The target was a bacterial protein containing a flavin reductase-like domain, and the binder was a nanobody (VHH) of 123 residues.

Target sequence: MVKNIDELNVNVFELFNKDWALLAAGSIGDYNAMTIGWGQLGTLWNKNVVTVFVKPVRCTHGFMDANEYFTVGFYPQEYRRDLTILGSKSGRDGDKIALTRLTPRAVVHGVTFAQAELTLICKKIYRHDMELANIPADAAKAYYAEEAPHTIYIGEVVGFVES

Starting nanobody sequence: QVQLVESGGGLVQAGGSLRLSCAASGFTFNNYSMGWYRQAPGKEREFVAAIVLIVDVTYYADSVKGRFTISRDNAKNTVYLQMNSLKPEDTAVYYCAVKGVLERVDSLNAQYWGQGTQVTVSS

Residues are numbered sequentially along each chain, without an antibody numbering scheme. All structures were computed, and every effect on binding came from a model's assessment of the predicted interface rather than from measurement.

The site on the target comprised Trp20, a strand carrying Thr35 and Ile36, a loop bearing Lys55 and Arg58, a helix and loop running from Arg81 to Ser90, and a segment from Ala142 to Glu147 that ended in two glutamates. The starting nanobody met the helix and its following loop with CDR2, while CDR3 spread across the site.

## Trial 1: Val52Tyr

The Val52Tyr variant, altered in CDR2, was built from the starting design and was predicted to be neither a stronger nor a weaker binder. Valine had packed against the target's Thr84. The larger tyrosine kept that contact and extended to Ser88, while the binder's Arg104 picked up the target's Val57. There was evidently room for a ring, but covering more of this small, polar surface brought no apparent benefit. Valine was retained.

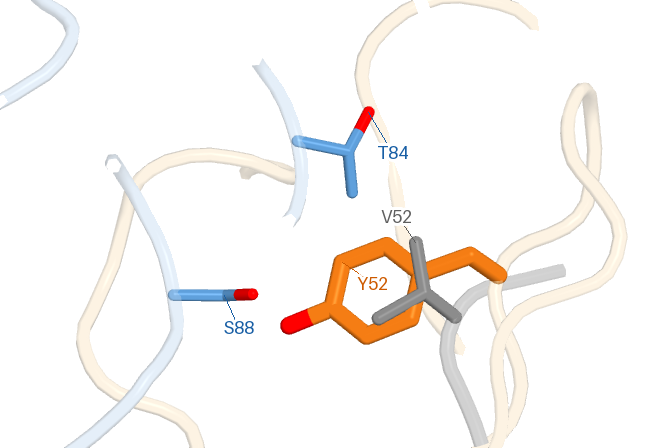
Val52Tyr beside the target's Thr84 and Ser88, with the old side chain in gray, the new one in orange and target residues in blue. The close-ups each come from a single predicted structure, whose polar contacts are dashed; the discussion ignores those that don't recur across predictions.

## Trial 2: Val105Ile

Carrying Val105Ile in CDR3, the nanobody was predicted to bind much like the starting design. Both residues formed a backbone-to-backbone hydrogen bond with the target's Ser88. Such a bond does not involve the side chain, which probably explains why an extra carbon mattered little. Nearby, the binder's Tyr59 stopped packing on Ser88, and its Arg104 shifted away from the charge of the target's Arg58 and touched the target's Val57. The substitution was not kept.

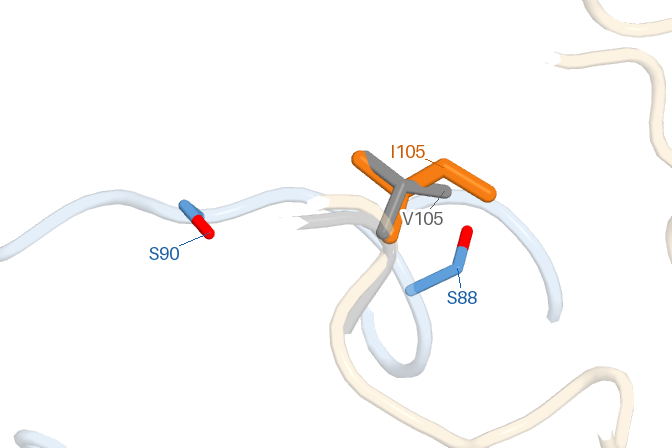
Val105Ile with the target's Ser88 and Ser90.

## Trial 3: Glu103Asp

Glu103Asp, also in CDR3, was expected to leave binding as it was. Glutamate had formed a salt bridge with the target's Lys55 and packed on Tyr143, but it also lay near the like-charged Glu147. The shorter aspartate gave up all of these and only grazed the target's Arg58, Gly87, Ser88 and Tyr143. An attraction and a repulsion may have been lost together, with little net effect. Glutamate stayed.

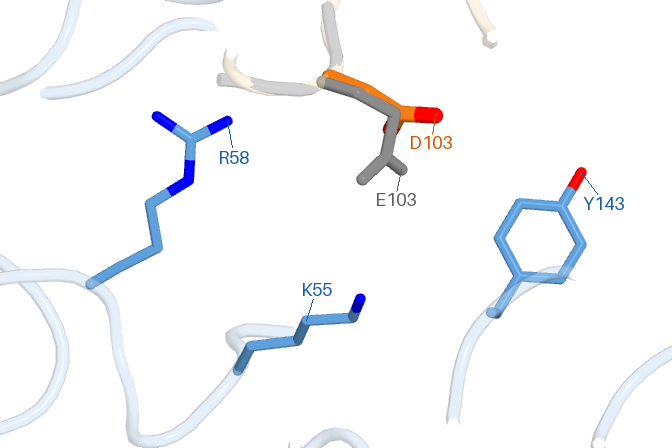
Glu103Asp with the target's Lys55, Arg58 and Tyr143.

## Trial 4: Leu108Val

Following Leu108Val in CDR3, the target was predicted to be bound about as well as by the starting design. Leucine had scarcely reached the target's Glu146, whereas valine packed against it. However, the binder's Asn109 ceased to pack on Glu146 and Glu147, and its Glu103 no longer lay close to Glu147. Packing seemed merely to have passed from one binder residue to its neighbor, and leucine was kept.

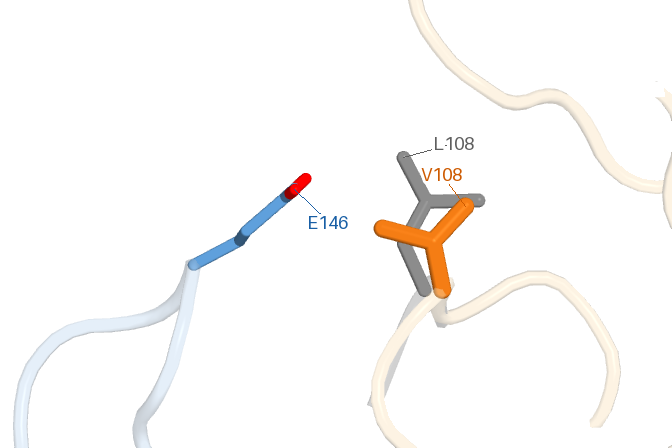
Leu108Val next to the target's Glu146.

## Trial 5: Arg104Trp

In the model, Arg104Trp in CDR3 seemed to leave affinity intact. Arginine had packed on the target's Arg58 and Ser90, bringing two positive charges together. Tryptophan removed that pairing, spread over the target's Val57, Arg58, Ser88 and Ser90, and hydrogen-bonded to the backbone of Lys89. The binder also gained packing from Leu102 to Gly87 and a backbone hydrogen bond from Leu108 to Glu146.

Against this, the binder's Ser107 lost its hydrogen bond to the target's Glu147, and Asn109 lost its packing on both glutamates. Accommodating the bulky ring may have cost as much along the loop as it gained locally. Tryptophan was not adopted.

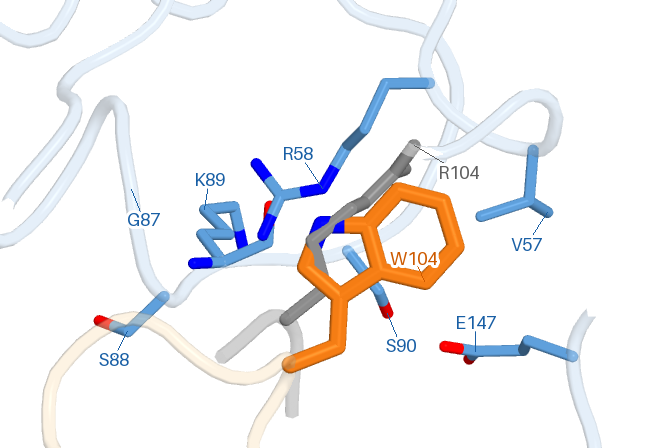
Arg104Trp among the target's Val57, Arg58, Ser88, Lys89 and Ser90.

## Trial 6: Leu108Ile

The Leu108Ile variant, again made from the starting design, was computed to bind neither more nor less strongly. Like valine, isoleucine turned a glancing contact with the target's Glu146 into packing. The binder's Asn109 no longer packed on Glu147, and its Glu103 was no longer near that charge. An aliphatic side chain offers nothing to a carboxylate, which may be why all three residues tried here fared alike. Leucine remained.

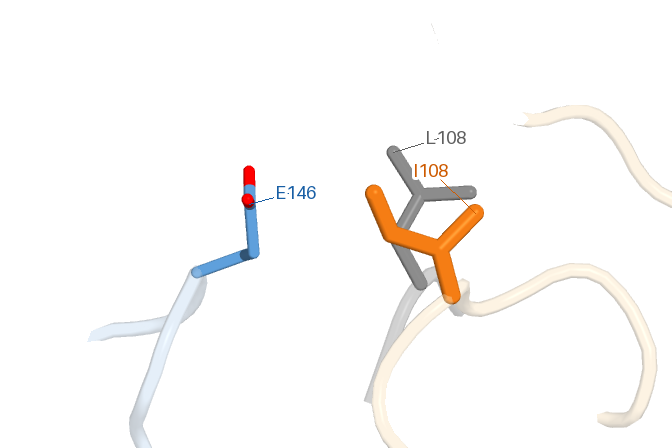
Leu108Ile next to the target's Glu146.

## Trial 7: Gln111Leu

With Gln111Leu near the end of CDR3, the nanobody was modelled as binding about as well as the starting design. Glutamine had packed on the target's Ala142 and hydrogen-bonded to Tyr143. Leucine, lacking a polar tip, simply packed on Tyr143. The binder's Ser107 also lost its bond to Glu147, and Asn109 its packing on Glu146 and Glu147. Nonpolar contact with the tyrosine may have compensated, but the substitution was not carried forward.

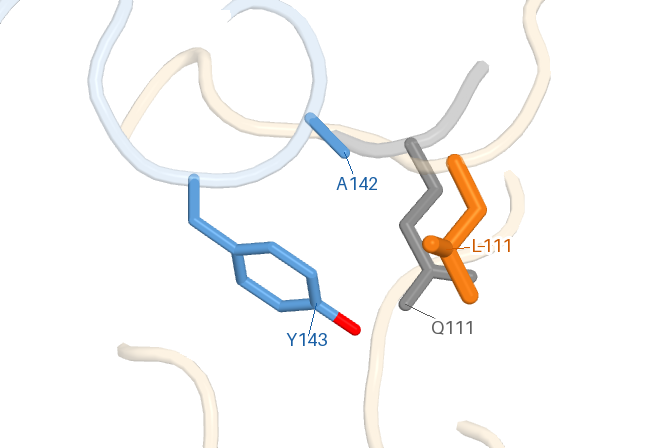
Gln111Leu with the target's Ala142 and Tyr143.

## Trial 8: Ala110Asp

Ala110Asp in CDR3 was expected to weaken binding greatly. Alanine had only brushed the target's Ala142, and aspartate made no consistent contact with the target. The binder's Gln111 lost its hydrogen bond to Tyr143, but that bond had also vanished in trial 7 without penalty, so the contacts did not explain the large drop. The added charge may have disturbed the loop's conformation or been unfavorable near the target's acidic segment. Alanine was retained.

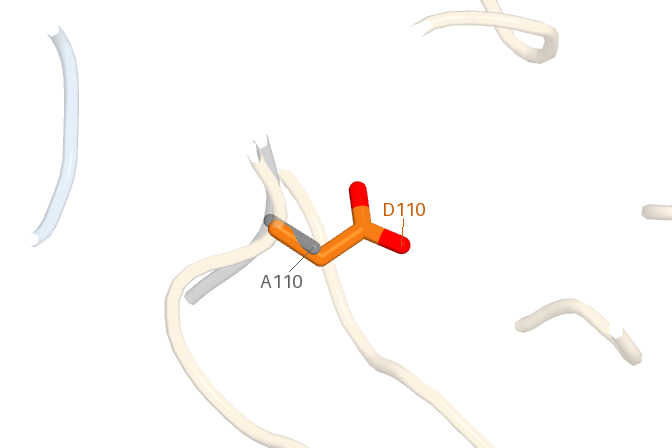
Ala110Asp, with no target residue close enough to be drawn.

## Trial 9: Arg104Ile

After Arg104Ile, the target was predicted to be bound better than by the starting design. Isoleucine kept the packing on the target's Arg58 and Ser90 without placing a positive charge there. Farther along CDR3, Asn109 gained hydrogen bonds to the target's backbone at Ala142 and Tyr143, and Gln111 gained one at Ala142. Their earlier bonds, to Glu147 and Tyr143 respectively, were lost.

Relief of repulsion probably helped, but tryptophan had also removed the charge and brought no gain. The compact isoleucine may have done so while letting the rest of the loop settle more favorably. This variant became the best design so far.

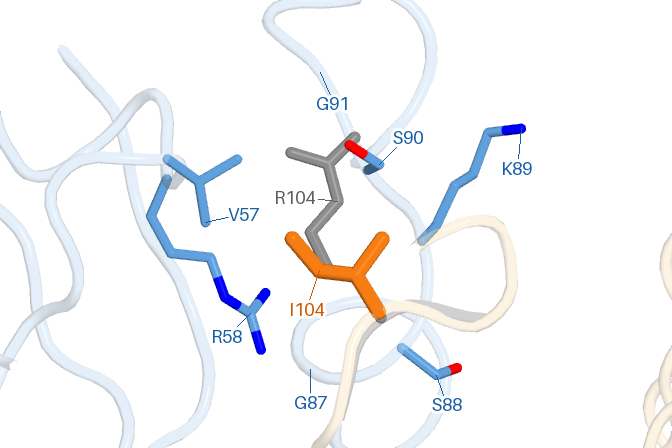
Arg104Ile among the target's Val57, Arg58, Ser88, Lys89 and Ser90.

## Trial 10: Leu102Met

Leu102Met, introduced into CDR3 of the Arg104Ile design, appeared to diminish the predicted affinity. Leucine had packed on the target's Trp20, Thr35 and Ile36, a largely nonpolar patch, while its backbone hydrogen-bonded to Arg58. Methionine preserved that bond and the contacts with Trp20 and Thr35, but exchanged Ile36 for Gly87. Although also hydrophobic, its flexible, unbranched chain probably fitted the patch less closely. Leucine was kept.

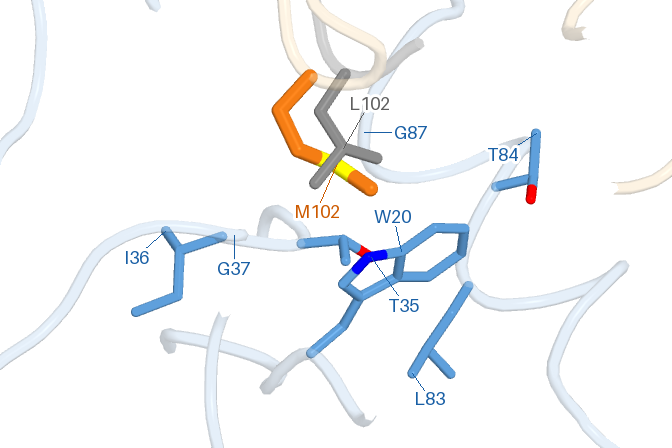
Leu102Met with the target's Trp20, Thr35, Ile36 and Gly87.

## Trial 11: Leu102Lys

The Leu102Lys variant, built from the best design so far, was predicted to be a far weaker binder. Lysine kept the backbone bond to the target's Arg58 but abandoned Trp20, Thr35 and Ile36, packing only on Gly37. The binder's Asn109 and Gln111 lost their bonds to the backbone of Ala142, although Gln111 regained Tyr143 and Leu108 packed on Glu146. Placing a charge in nonpolar surroundings near Arg58 probably compounded the loss of packing. Lysine was discarded.

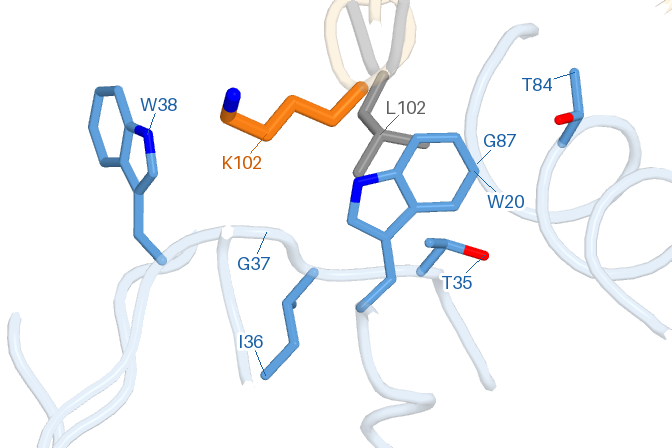
Leu102Lys with the target's Trp20, Thr35, Ile36 and Gly37.

## Trial 12: Leu102Ala

Carrying Leu102Ala, the nanobody was computed to bind worse than the best design so far. Alanine's methyl group reached none of leucine's packing partners, leaving only the backbone bond to the target's Arg58. The binder's Asn31 formed new hydrogen bonds to the target's Asn17 and Trp20, while Asn109 lost its bond to the backbone of Ala145. The new polar contacts apparently could not replace the nonpolar packing, and leucine stayed.

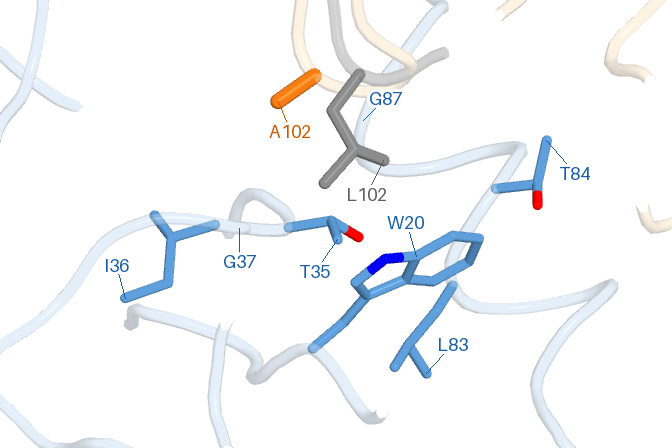
Leu102Ala with the target's Trp20, Thr35 and Ile36.

## Trial 13: Leu102Thr

Leu102Thr was expected to weaken binding relative to the best design so far. Threonine retained the packing on the target's Thr35 and Ile36 and the backbone bond to Arg58, but fell short of Trp20. The binder's Asn31 again bonded to Asn17 and Trp20, and its Val55 packed on Arg80. Of the residues tried at position 102, only leucine touched Trp20, Thr35 and Ile36 together, suggesting that both its shape and its hydrophobicity mattered. It was retained.

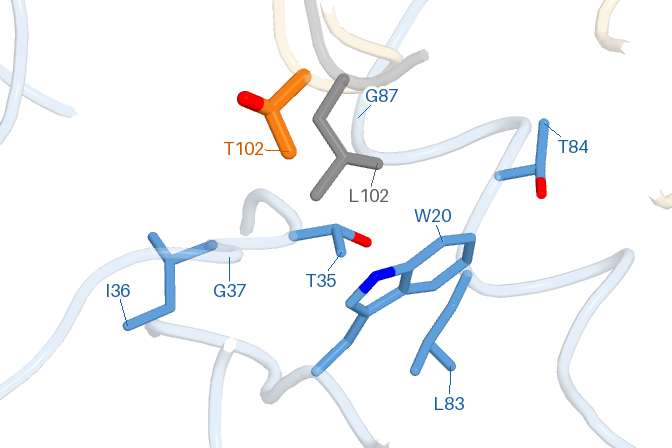
Leu102Thr with the target's Trp20, Thr35 and Ile36.

## Trial 14: Val101Pro

Following Val101Pro in CDR3, the target was predicted to be bound more strongly than by the best design so far. Proline packed on the target's Trp20, as valine had. Elsewhere, the binder's Val55 gained packing on Arg80, and Gln111 switched its hydrogen bond from the backbone of Ala142 to Tyr143. The binder's Glu103 lost both its salt bridge to Lys55 and its unfavorable proximity to Glu147.

These exchanges did not clearly account for the gain. Proline sits well against aromatic rings and restricts the backbone, so it may have steadied the loop beside Leu102. It was carried forward with Arg104Ile.

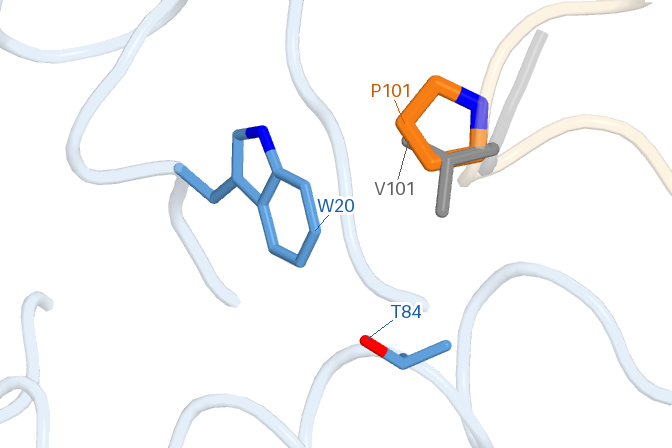
Val101Pro with the target's Trp20 and Thr84.

## Trial 15: Val55Thr

Val55Thr in CDR2 seemed to enhance the modelled affinity over the best design so far. Valine had packed on Arg80, Arg81 and Thr84 of the target's helix, with a backbone hydrogen bond to Arg81. Threonine, nearly the same shape, kept all the packing and formed a hydrogen bond to Thr84 in place of the one to Arg81. The binder's Ile104 also gained contact with Ser88. A hydroxyl probably suited this polar helix face better than a methyl group, and the substitution was kept.

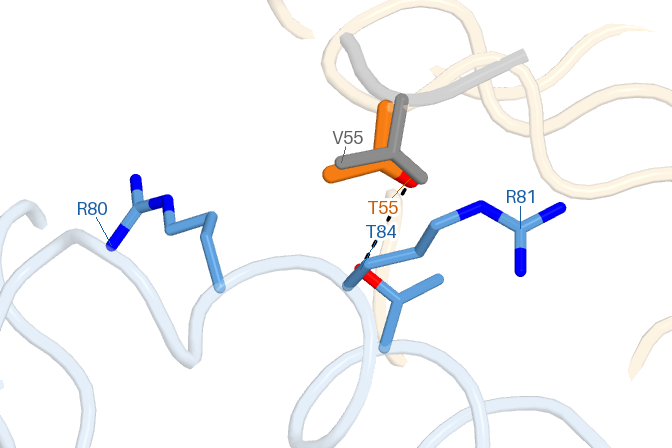
Val55Thr against the target's Arg80, Arg81 and Thr84.

## The resulting design

The best design overall was Val55Thr/Val101Pro/Arg104Ile. It was predicted to bind far better than the starting nanobody, with a confidently modelled interface.

Final nanobody sequence: QVQLVESGGGLVQAGGSLRLSCAASGFTFNNYSMGWYRQAPGKEREFVAAIVLITDVTYYADSVKGRFTISRDNAKNTVYLQMNSLKPEDTAVYYCAVKGPLEIVDSLNAQYWGQGTQVTVSS

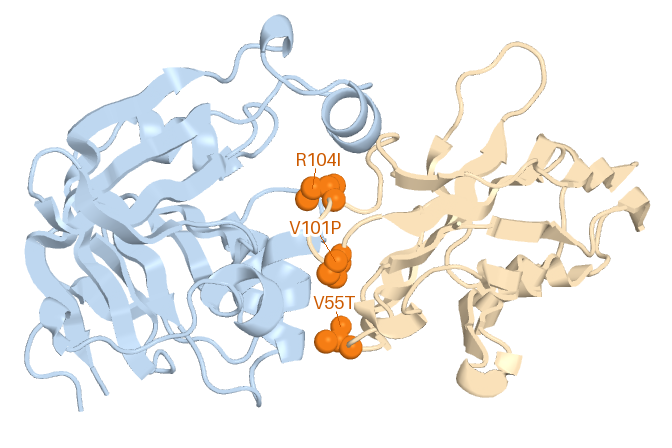
The final complex, with the target in pale blue, the binder in pale orange and the side chains that differ from the start as orange spheres.

The predictions favored a nonpolar center, with the binder's Leu102 spanning the target's Trp20, Thr35 and Ile36, and Pro101 beside it on Trp20. They preferred a compact, uncharged isoleucine at binder position 104, against the target's Arg58, and a small hydroxyl-bearing threonine at position 55, against Thr84. Hydrogen bonds surrounded this center, from the binder's Tyr59 and the backbone of Val105 to the target's Ser88, from Asp106 to Ser90, and from Ser107 and Asn109 to the segment spanning Tyr143 to Glu147.

The substitutions tried at binder positions 52, 103, 105, 108 and 111 made little predicted difference, and extra contacts alone did not ensure a gain. The predictions argued against a smaller or unbranched side chain at position 102, and most strongly against lysine there or aspartate at position 110.